# Nanobody swaps against an AlpA family regulator

Target, an AlpA family transcriptional regulator from Desulfovibrionaceae (possibly one domain of it): MPTKKSNDSSGADLKILHQTLPPIIARKDVQLYLGGLISSGYLANLDSQGRGPKSIKSGRRVAYLRGDLITWLESWLQG

Starting nanobody (VHH, 113 residues): DVQLQASGGGSVQAGGSLRLSCVASQNISSFAFIGWYRQVPGSQRERVALIAGSYILYAGSVEGRFTISRDNAKNSIYLQMNNLKPEDSAVYYCRARDYTSYWGQGTQVTVSS

Predicted structure:
């Protein structure tokens, strides 16, 4: 799992995720790609509250576009 | 109910050091992230340093000068601030988040040129 540090902004820098995340991330895989920052269960709970990232749904399967996930993470860390 | 108590602020000359502490009322490993933000009057709070999952995240302006650490036995996190600059002057807040955000009281850091 990558360890990263920000060096070009006033806040935490998530730029490395643009380079390391696949274009589409299944919710079940989010914890792996984000180094344990957020679990799939945490996201499911937020989605039920209308507070999660914009998602793509097919039946019971949920995924996120990379850009939508990163945009949400920036807001979540800030807000 | 979660309580966070920040301390360790003060006045220091440029180039000096300070160590901030934040004590939580519950186990700090239960939060999605925990760390430090700062705010200058008239500006929004800025993320300074966070422990977030397997990541330690620093603002670019403090990287190499500030170090965040934790002591789980004391439910505490720390911010070691070295080589302080006048632009580091701010009220520093500790924050922890699960589904709800919890903020500590601020502690003032003032760096004189």
């Amino acid at each position: 799992m990558p360890t990263k540090k920000s060096n070009d902004s006033s806040g935490a820098d998530l730029k490395i995720l643009h380079q390391t995340l696949p274009p589409i991330i299944a919710r079940k895989d989010v914890q792996l790609y984000l180094g344990g920052l957020i679990s799939s269960g945490y996201l499911a709970n937020l989605d039920s509250q209308g507070r999660g990232p914009k998602s793509i749904k097919s039946g019971r399967r949920v995924a996120y576009l990379r850009g939508d996930l990163i945009t949400w993470l920036e807001s979540w860390l800030q807000g | 109910d979660v309580q966070l108590q920040a301390s360790g602020g003060g006045s220091v000359q440029a180039g000096g050091s300070l160590r901030l502490s934040c004590v939580a009322s519950q186990n700090i490993s239960s939060f999605a992230f925990i760390g430090w933000y700062r705010q200058v009057p008239g500006s929004q709070r800025e993320r300074v340093a966070l422990i977030a999952g397997s990541y330690i995240l620093y603002a670019g302006s403090v990287e190499g000068r500030f170090t965040i650490s934790r002591d789980n036995a004391k439910n505490s996190i720390y911010l070691q601030m070295n080589n302080l600059k006048p632009e580091d002057s701010a009220v520093y807040y500790c924050r922890a988040r699960d589904y709800t955000s919890y903020w500590g009281q601020g502690t003032q850091v003032t760096v004189s040129s």

The starting site includes the target's helical Tyr42, Trp76 and Leu77, its loop around Gly35 and its terminal Gly79. The nanobody meets it with framework residues and all three binding loops, CDR1 to CDR3. Numbering is sequential along each chain and follows no antibody scheme.

Every structure and outcome here is computed, with no experiment to confirm it. Each trial modifies the working design, meaning the best so far, and is compared with it.

## 1. Positions 33, 58 and 98

In the computational screen, glutamate in place of Phe33, arginine in place of Tyr58 and alanine in place of Asp98 are predicted to weaken binding. Phe33 in CDR1 rests against the target's Trp76 and Leu77, a greasy surface that probably suits a carboxylate poorly. Binder Tyr58 and Asp98 make backbone hydrogen bonds to target Ser6 and Tyr42, respectively. The variant has no reliable pose and is dropped.

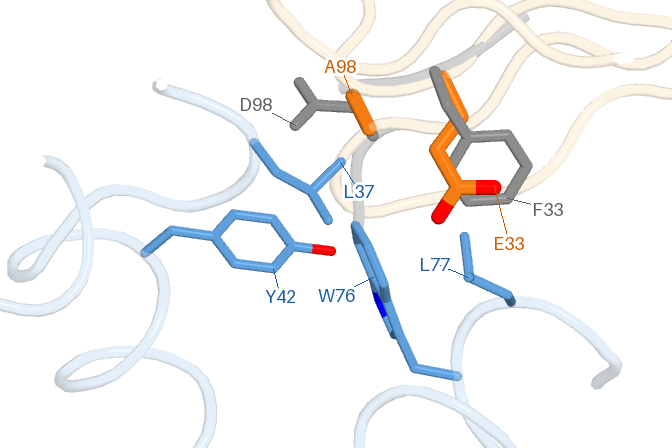
Glutamate in place of Phe33 and alanine in place of Asp98, overlaid on the earlier pose, with old side chains gray, new ones orange and target Tyr42, Trp76 and Leu77 blue. Dashes in these pictures mark polar contacts in a single prediction; the text follows the consensus of the predictions, so the two can differ.

## 2. Positions 53, 56 and 95

With alanine in place of Gly53, threonine in place of Ile56 and histidine in place of Arg95, predicted binding stays about level. The two original CDR2 residues only graze the target, but Arg95 in CDR3 hydrogen-bonds to the backbone of target Leu77 and Gly79. The new pose is too uncertain to explain why losing this arginine is tolerated. Nothing carries forward.

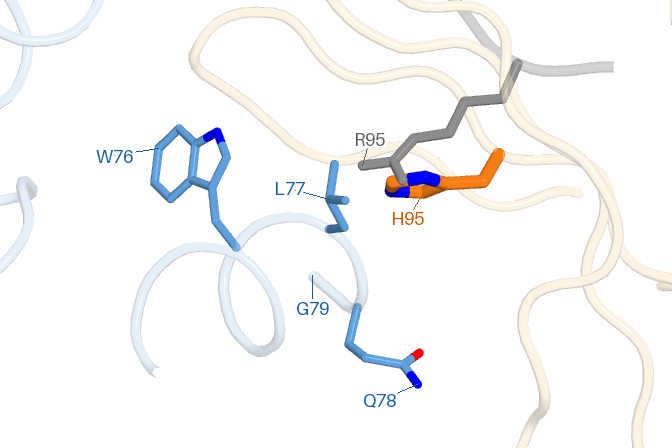
Histidine in place of Arg95, with target Trp76 through Gly79.

## 3. Positions 33, 54 and 55

Tryptophan in place of Phe33, glycine in place of Ser54 and phenylalanine in place of Tyr55: a poorer predicted binder than the working design. In CDR2, Ser54 hydrogen-bonds to target Gly35, and Tyr55 lies against target Pro2, Lys4 and Leu34. Glycine might loosen that loop, or tryptophan crowd the target's Trp76, but no dependable pose shows either. The swaps are discarded.

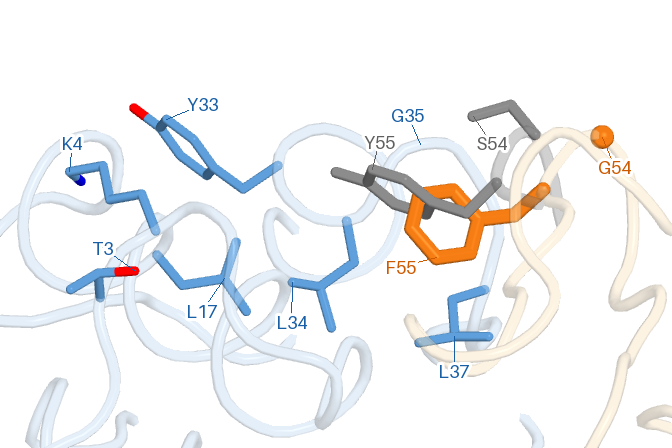
Phenylalanine in place of Tyr55 and glycine in place of Ser54, with target Lys4, Leu34 and Gly35.

## 4. Positions 53, 57 and 99

Given asparagine in place of Gly53, isoleucine in place of Leu57 and phenylalanine in place of Tyr99, the modelled interface is about as strong as before. Asn53 gains hydrogen bonds to the backbone of target Gly36 and Leu37. Ile57 gives up leucine's packing against target Lys4. Phe99 keeps the ring against target Tyr42, Asn45 and Leu46 but, lacking a hydroxyl, loses the hydrogen bond to Asn45. Gains and losses may cancel, and the working design stays.

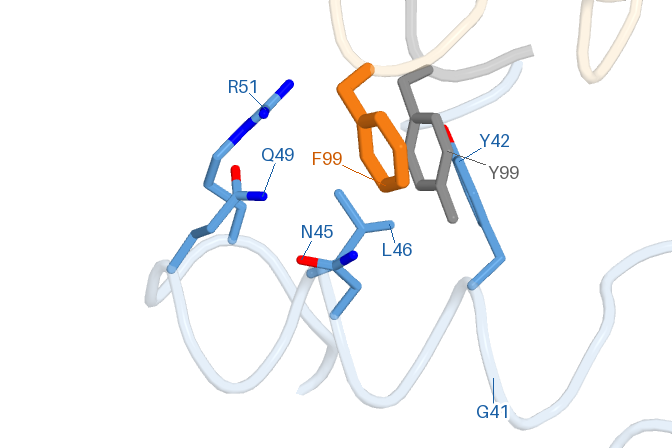
Phenylalanine in place of Tyr99, with target Tyr42, Asn45, Leu46 and Arg51.

## 5. Positions 57, 59 and 99

The binder with tyrosine in place of Leu57, valine in place of Ala59 and tryptophan in place of Tyr99 is predicted to underperform the working design. All three add bulk, including where Ala59 only brushes target Ser6 and Ser9. Crowding is plausible, though the new contacts are unresolved. None is kept.

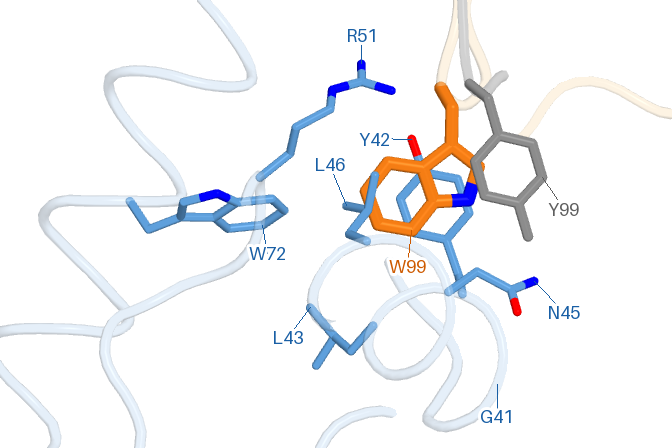
Tryptophan in place of Tyr99, overlaid on the earlier pose, with target Tyr42, Asn45 and Leu46.

## 6. Positions 98 and 99

Frankly, the mutant with tryptophan in place of both Asp98 and Tyr99 looks like a step backward in the prediction. Both original CDR3 residues engage target Tyr42, where two adjacent indole rings may be hard to fit. The variant cannot be placed reliably and is set aside.

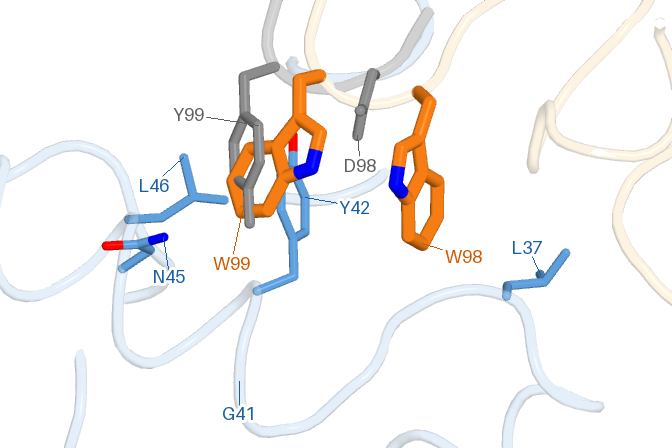
Tryptophan in place of Asp98 and Tyr99, with target Leu37, Tyr42 and Asn45.

## 7. Positions 31 and 101

In the screen, glycine in place of Phe31 and proline in place of Ser101 are predicted to leave binding roughly unchanged. Phe31 in CDR1 has no steady partner, while glycine grazes target Leu37. Proline in CDR3 packs against target Gly79, which serine hardly reaches. Binder Phe33 gains target Leu37 and Ile38, perhaps offset by losses such as binder Ala32 leaving target Trp76. The working design stays.

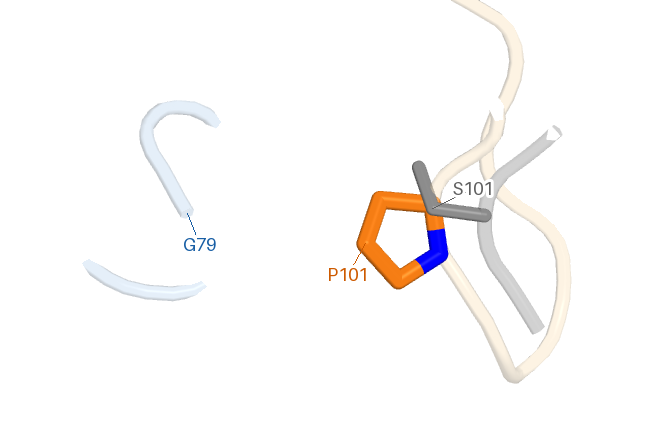
Proline in place of Ser101, with target Gly79.

## 8. Positions 57 and 97

With tyrosine in place of Leu57 and phenylalanine in place of Arg97, predicted binding falls. Arg97 in CDR3 sits near the like-charged target Arg51, but also lies against target Trp76 and hydrogen-bonds to its backbone. Phenylalanine removes the charge but cannot donate a side-chain hydrogen bond, and tyrosine may fit poorly beside target Lys4. No trustworthy pose settles the cause, and both swaps are dropped.

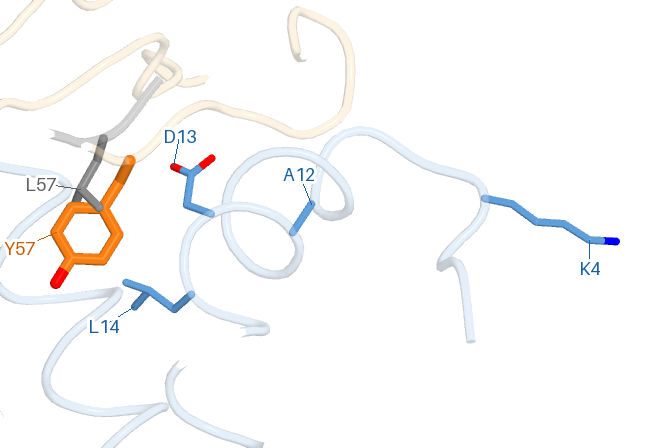
Tyrosine in place of Leu57, with target Lys4, Ala12, Asp13 and Leu14.

## 9. Positions 57, 95 and 99

Phenylalanine in place of Leu57, lysine in place of Arg95 and arginine in place of Tyr99: expected to bind less well than the working design. Lysine shortens the reach toward the target's terminal backbone, arginine removes a ring from beside target Tyr42, and phenylalanine adds one near target Lys4. With the pose uncertain, any could contribute. None carries forward.

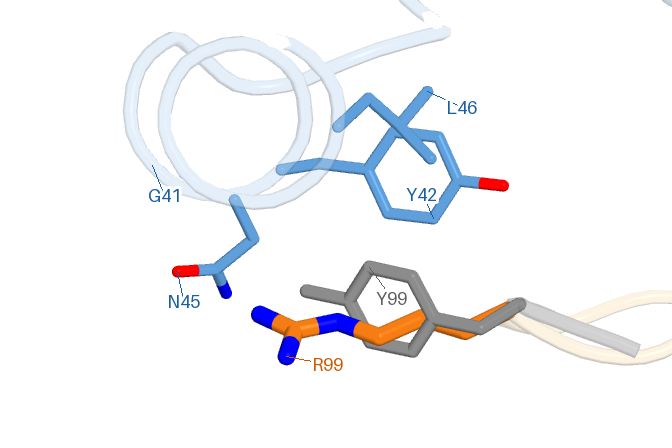
Arginine in place of Tyr99, overlaid on the earlier pose, with target Tyr42, Asn45 and Leu46.

## 10. Positions 95 and 99

Given tyrosine in place of Arg95 and methionine in place of Tyr99, the modelled interface becomes weaker. The old side chains hydrogen-bond to the target's terminal backbone and Asn45, respectively. Losing those bonds may matter, although the variant's contacts cannot be read with confidence. The working design stays.

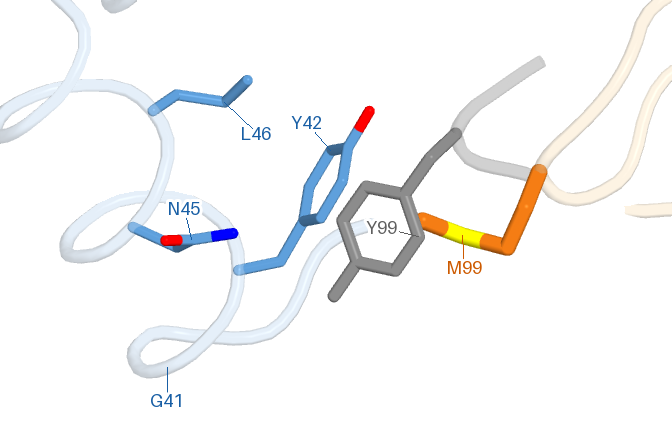
Methionine in place of Tyr99, with target Tyr42, Asn45 and Leu46.

## 11. Positions 54, 98 and 101

The binder with asparagine in place of Ser54, methionine in place of Asp98 and proline in place of Ser101 is predicted to outbind the working design. Asn54 loses serine's hydrogen bonds to target Gly35. Met98 keeps the backbone bond to target Tyr42 and adds packing there, while Pro101 settles against target Gly79. Binder Phe33 also gains target Ile38 and Tyr42, and framework Arg47 forms a backbone bond with target Ala12. Added nonpolar contact may outweigh the lost bonds, but no swap is isolated. All three enter the working design.

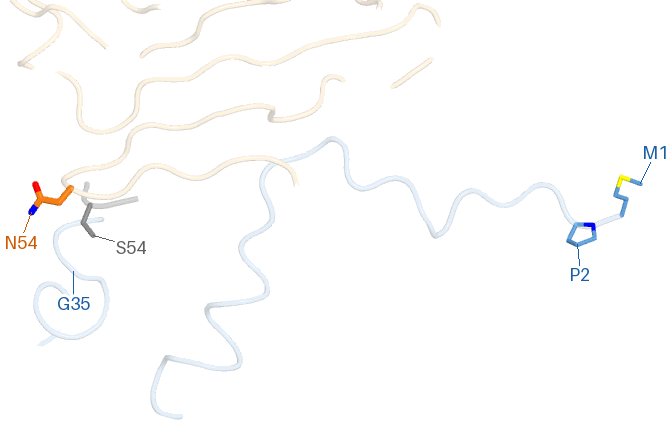
Asparagine in place of Ser54, with target Met1, Pro2 and Gly35.

## 12. Positions 33 and 53

The mutant with methionine in place of Phe33 and leucine in place of Gly53 looks, frankly, like a large step backward in predicted binding. The working design's Phe33 nestles among target Ile38, Tyr42, Leu73, Trp76 and Leu77. Flexible methionine may fill that space less well, and leucine may crowd target Gly36 and Leu37. No reliable pose emerges, and neither swap is kept.

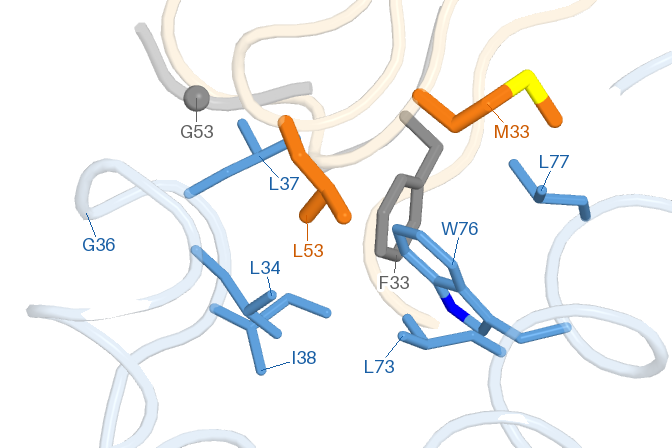
Methionine in place of Phe33 and leucine in place of Gly53, with target Leu37, Ile38, Leu73 and Trp76.

## 13. Positions 31 and 99

In the screen, glycine in place of Phe31 and lysine in place of Tyr99 are predicted to strengthen binding greatly. The pose shifts. Lys99 leaves tyrosine's contacts with target Asn45, Leu46 and Arg51 and lies against Leu37 and Tyr42, probably through its hydrocarbon stem. Gly31 replaces an unengaged ring and skims target Gly36 and Leu37.

Binder Phe33 trades target Tyr42 for Leu34, and binder Asn54 bonds to the backbone of target Leu32 and Tyr33. Framework Tyr37 and Arg45 lose their bonds to target Leu77 and Gln78. The gain may come from this overall reseating, so credit belongs to the pair, and both carry forward.

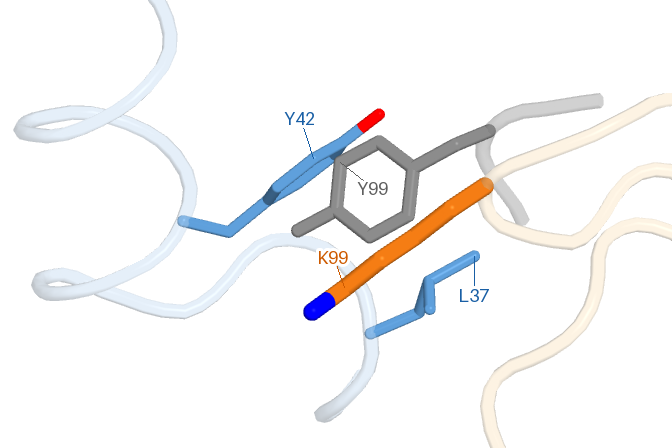
Lysine in place of Tyr99, with target Leu37 and Tyr42 and the old binder overlaid on the new pose.

## 14. Positions 33 and 101

With tyrosine in place of Phe33 and serine in place of Pro101, predicted binding falls steeply. Phe33 now faces target Leu34, Ile38, Leu73, Trp76 and Leu77, where burying a hydroxyl could be costly. Serine may also forfeit proline's packing against target Gly79. The pose is unresolved, and both swaps are dropped.

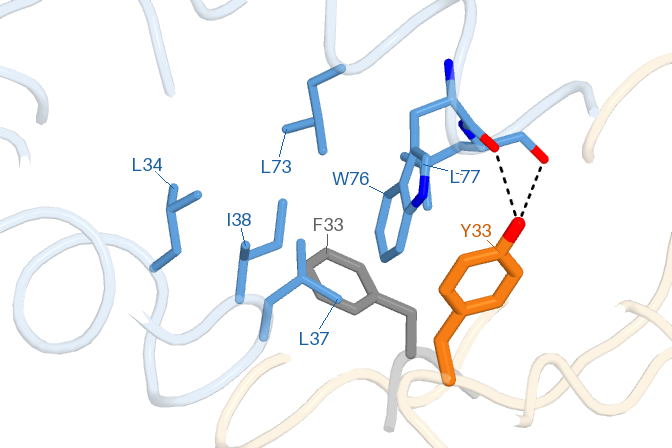
Tyrosine in place of Phe33, with target Leu34, Ile38, Leu73, Trp76 and Leu77.

## 15. Positions 33, 97 and 98

Tyrosine in place of both Phe33 and Arg97, plus aspartate in place of Met98: a far poorer predicted binder than the working design. The hydroxyl again may disturb the hydrophobic patch, and Arg97's bond to the backbone of target Trp76 is at risk. Met98 by now only brushes target Leu37 and Trp76. The variant has no dependable pose and is discarded.

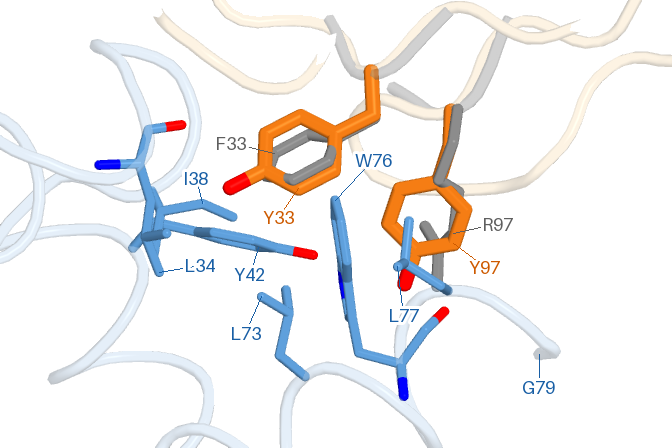
Tyrosine in place of Phe33 and Arg97, overlaid on the earlier pose, with target Ile38, Trp76 and Leu77.

## 16. Positions 54, 57 and 58

Given methionine in place of Asn54, isoleucine in place of Leu57 and phenylalanine in place of Tyr58, the modelled interface becomes stronger. Met54 loses the hydrogen bond to target Leu32 but keeps the backbone pairing with target Tyr33 and adds packing against it. Ile57 meets target Ala12 and Ile16, whereas leucine meets Leu14. Phe58, like tyrosine, makes only glancing contact. A better nonpolar fit along CDR2 is a plausible reason, and all three swaps are kept.

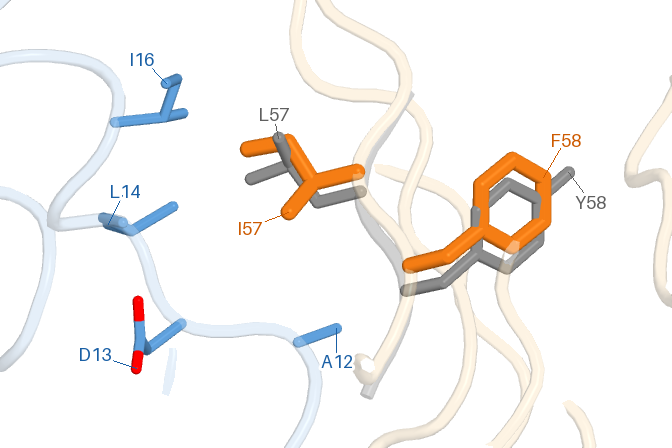
Isoleucine in place of Leu57 and phenylalanine in place of Tyr58, with target Ala12, Leu14 and Ile16.

## 17. Positions 57, 97 and 99

The binder with asparagine in place of Ile57 and methionine in place of both Arg97 and Lys99 is predicted to underperform the working design badly. Asparagine brings a polar group toward target Ala12 and Ile16, and methionine cannot reproduce arginine's hydrogen bond to target Trp76. Either may hurt, and the uncertain pose leaves open whether binder position 99 still reaches target Leu37 and Tyr42. None is kept.

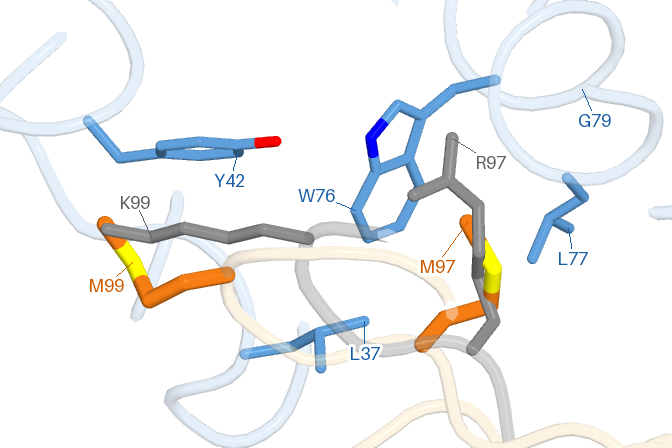
Methionine in place of Arg97 and Lys99, with target Leu37, Tyr42, Trp76 and Leu77.

## The best design

The working design from trial 16 is the best overall: DVQLQASGGGSVQAGGSLRLSCVASQNISSGAFIGWYRQVPGSQRERVALIAGMYIIFAGSVEGRFTISRDNAKNSIYLQMNNLKPEDSAVYYCRARMKTPYWGQGTQVTVSS

It differs from the start by Gly31, Met54, Ile57, Phe58, Met98, Lys99 and Pro101. Its interface is confidently modelled, and its predicted binding is far better than the starting design's.

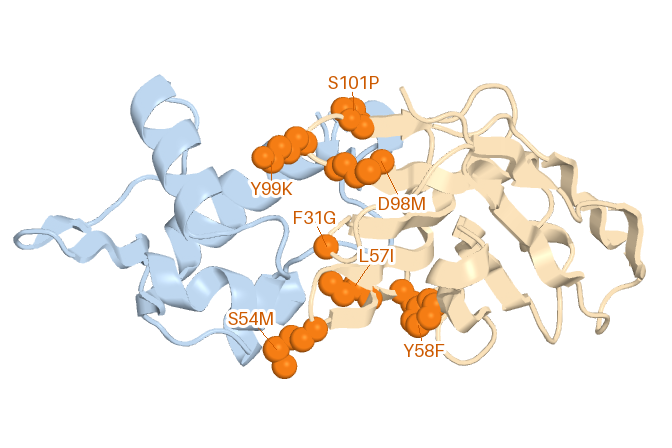
The final complex, with the target pale blue, the binder pale orange and side chains that differ from the start as orange spheres.

## What this target wants

The predictions favor phenylalanine at binder position 33, seated among target Leu34, Ile38, Leu73, Trp76 and Leu77. Nearby, they favor arginines at binder positions 95 and 97, donating hydrogen bonds to the target backbone from Trp76 to Gln78. The case for Arg95 is softer, since one histidine variant holds level.

In CDR2, they favor nonpolar packing: Met54 on target Tyr33, Ile57 on target Ala12 and Ile16, and Tyr55 among target Leu17, Thr20, Leu21, Tyr33 and Leu34. Framework Arg47 adds hydrogen bonds to target Ala12. Binder Lys99 against target Leu37 and Tyr42 is favored together with binder Gly31, in a design already carrying Met98 and Pro101.

The predictions argue against replacing binder Phe33 or Arg97, against aromatics or asparagine at position 57, and against tryptophan, arginine or methionine at 99. Every trial combines swaps, so these preferences are inferred from patterns across variants.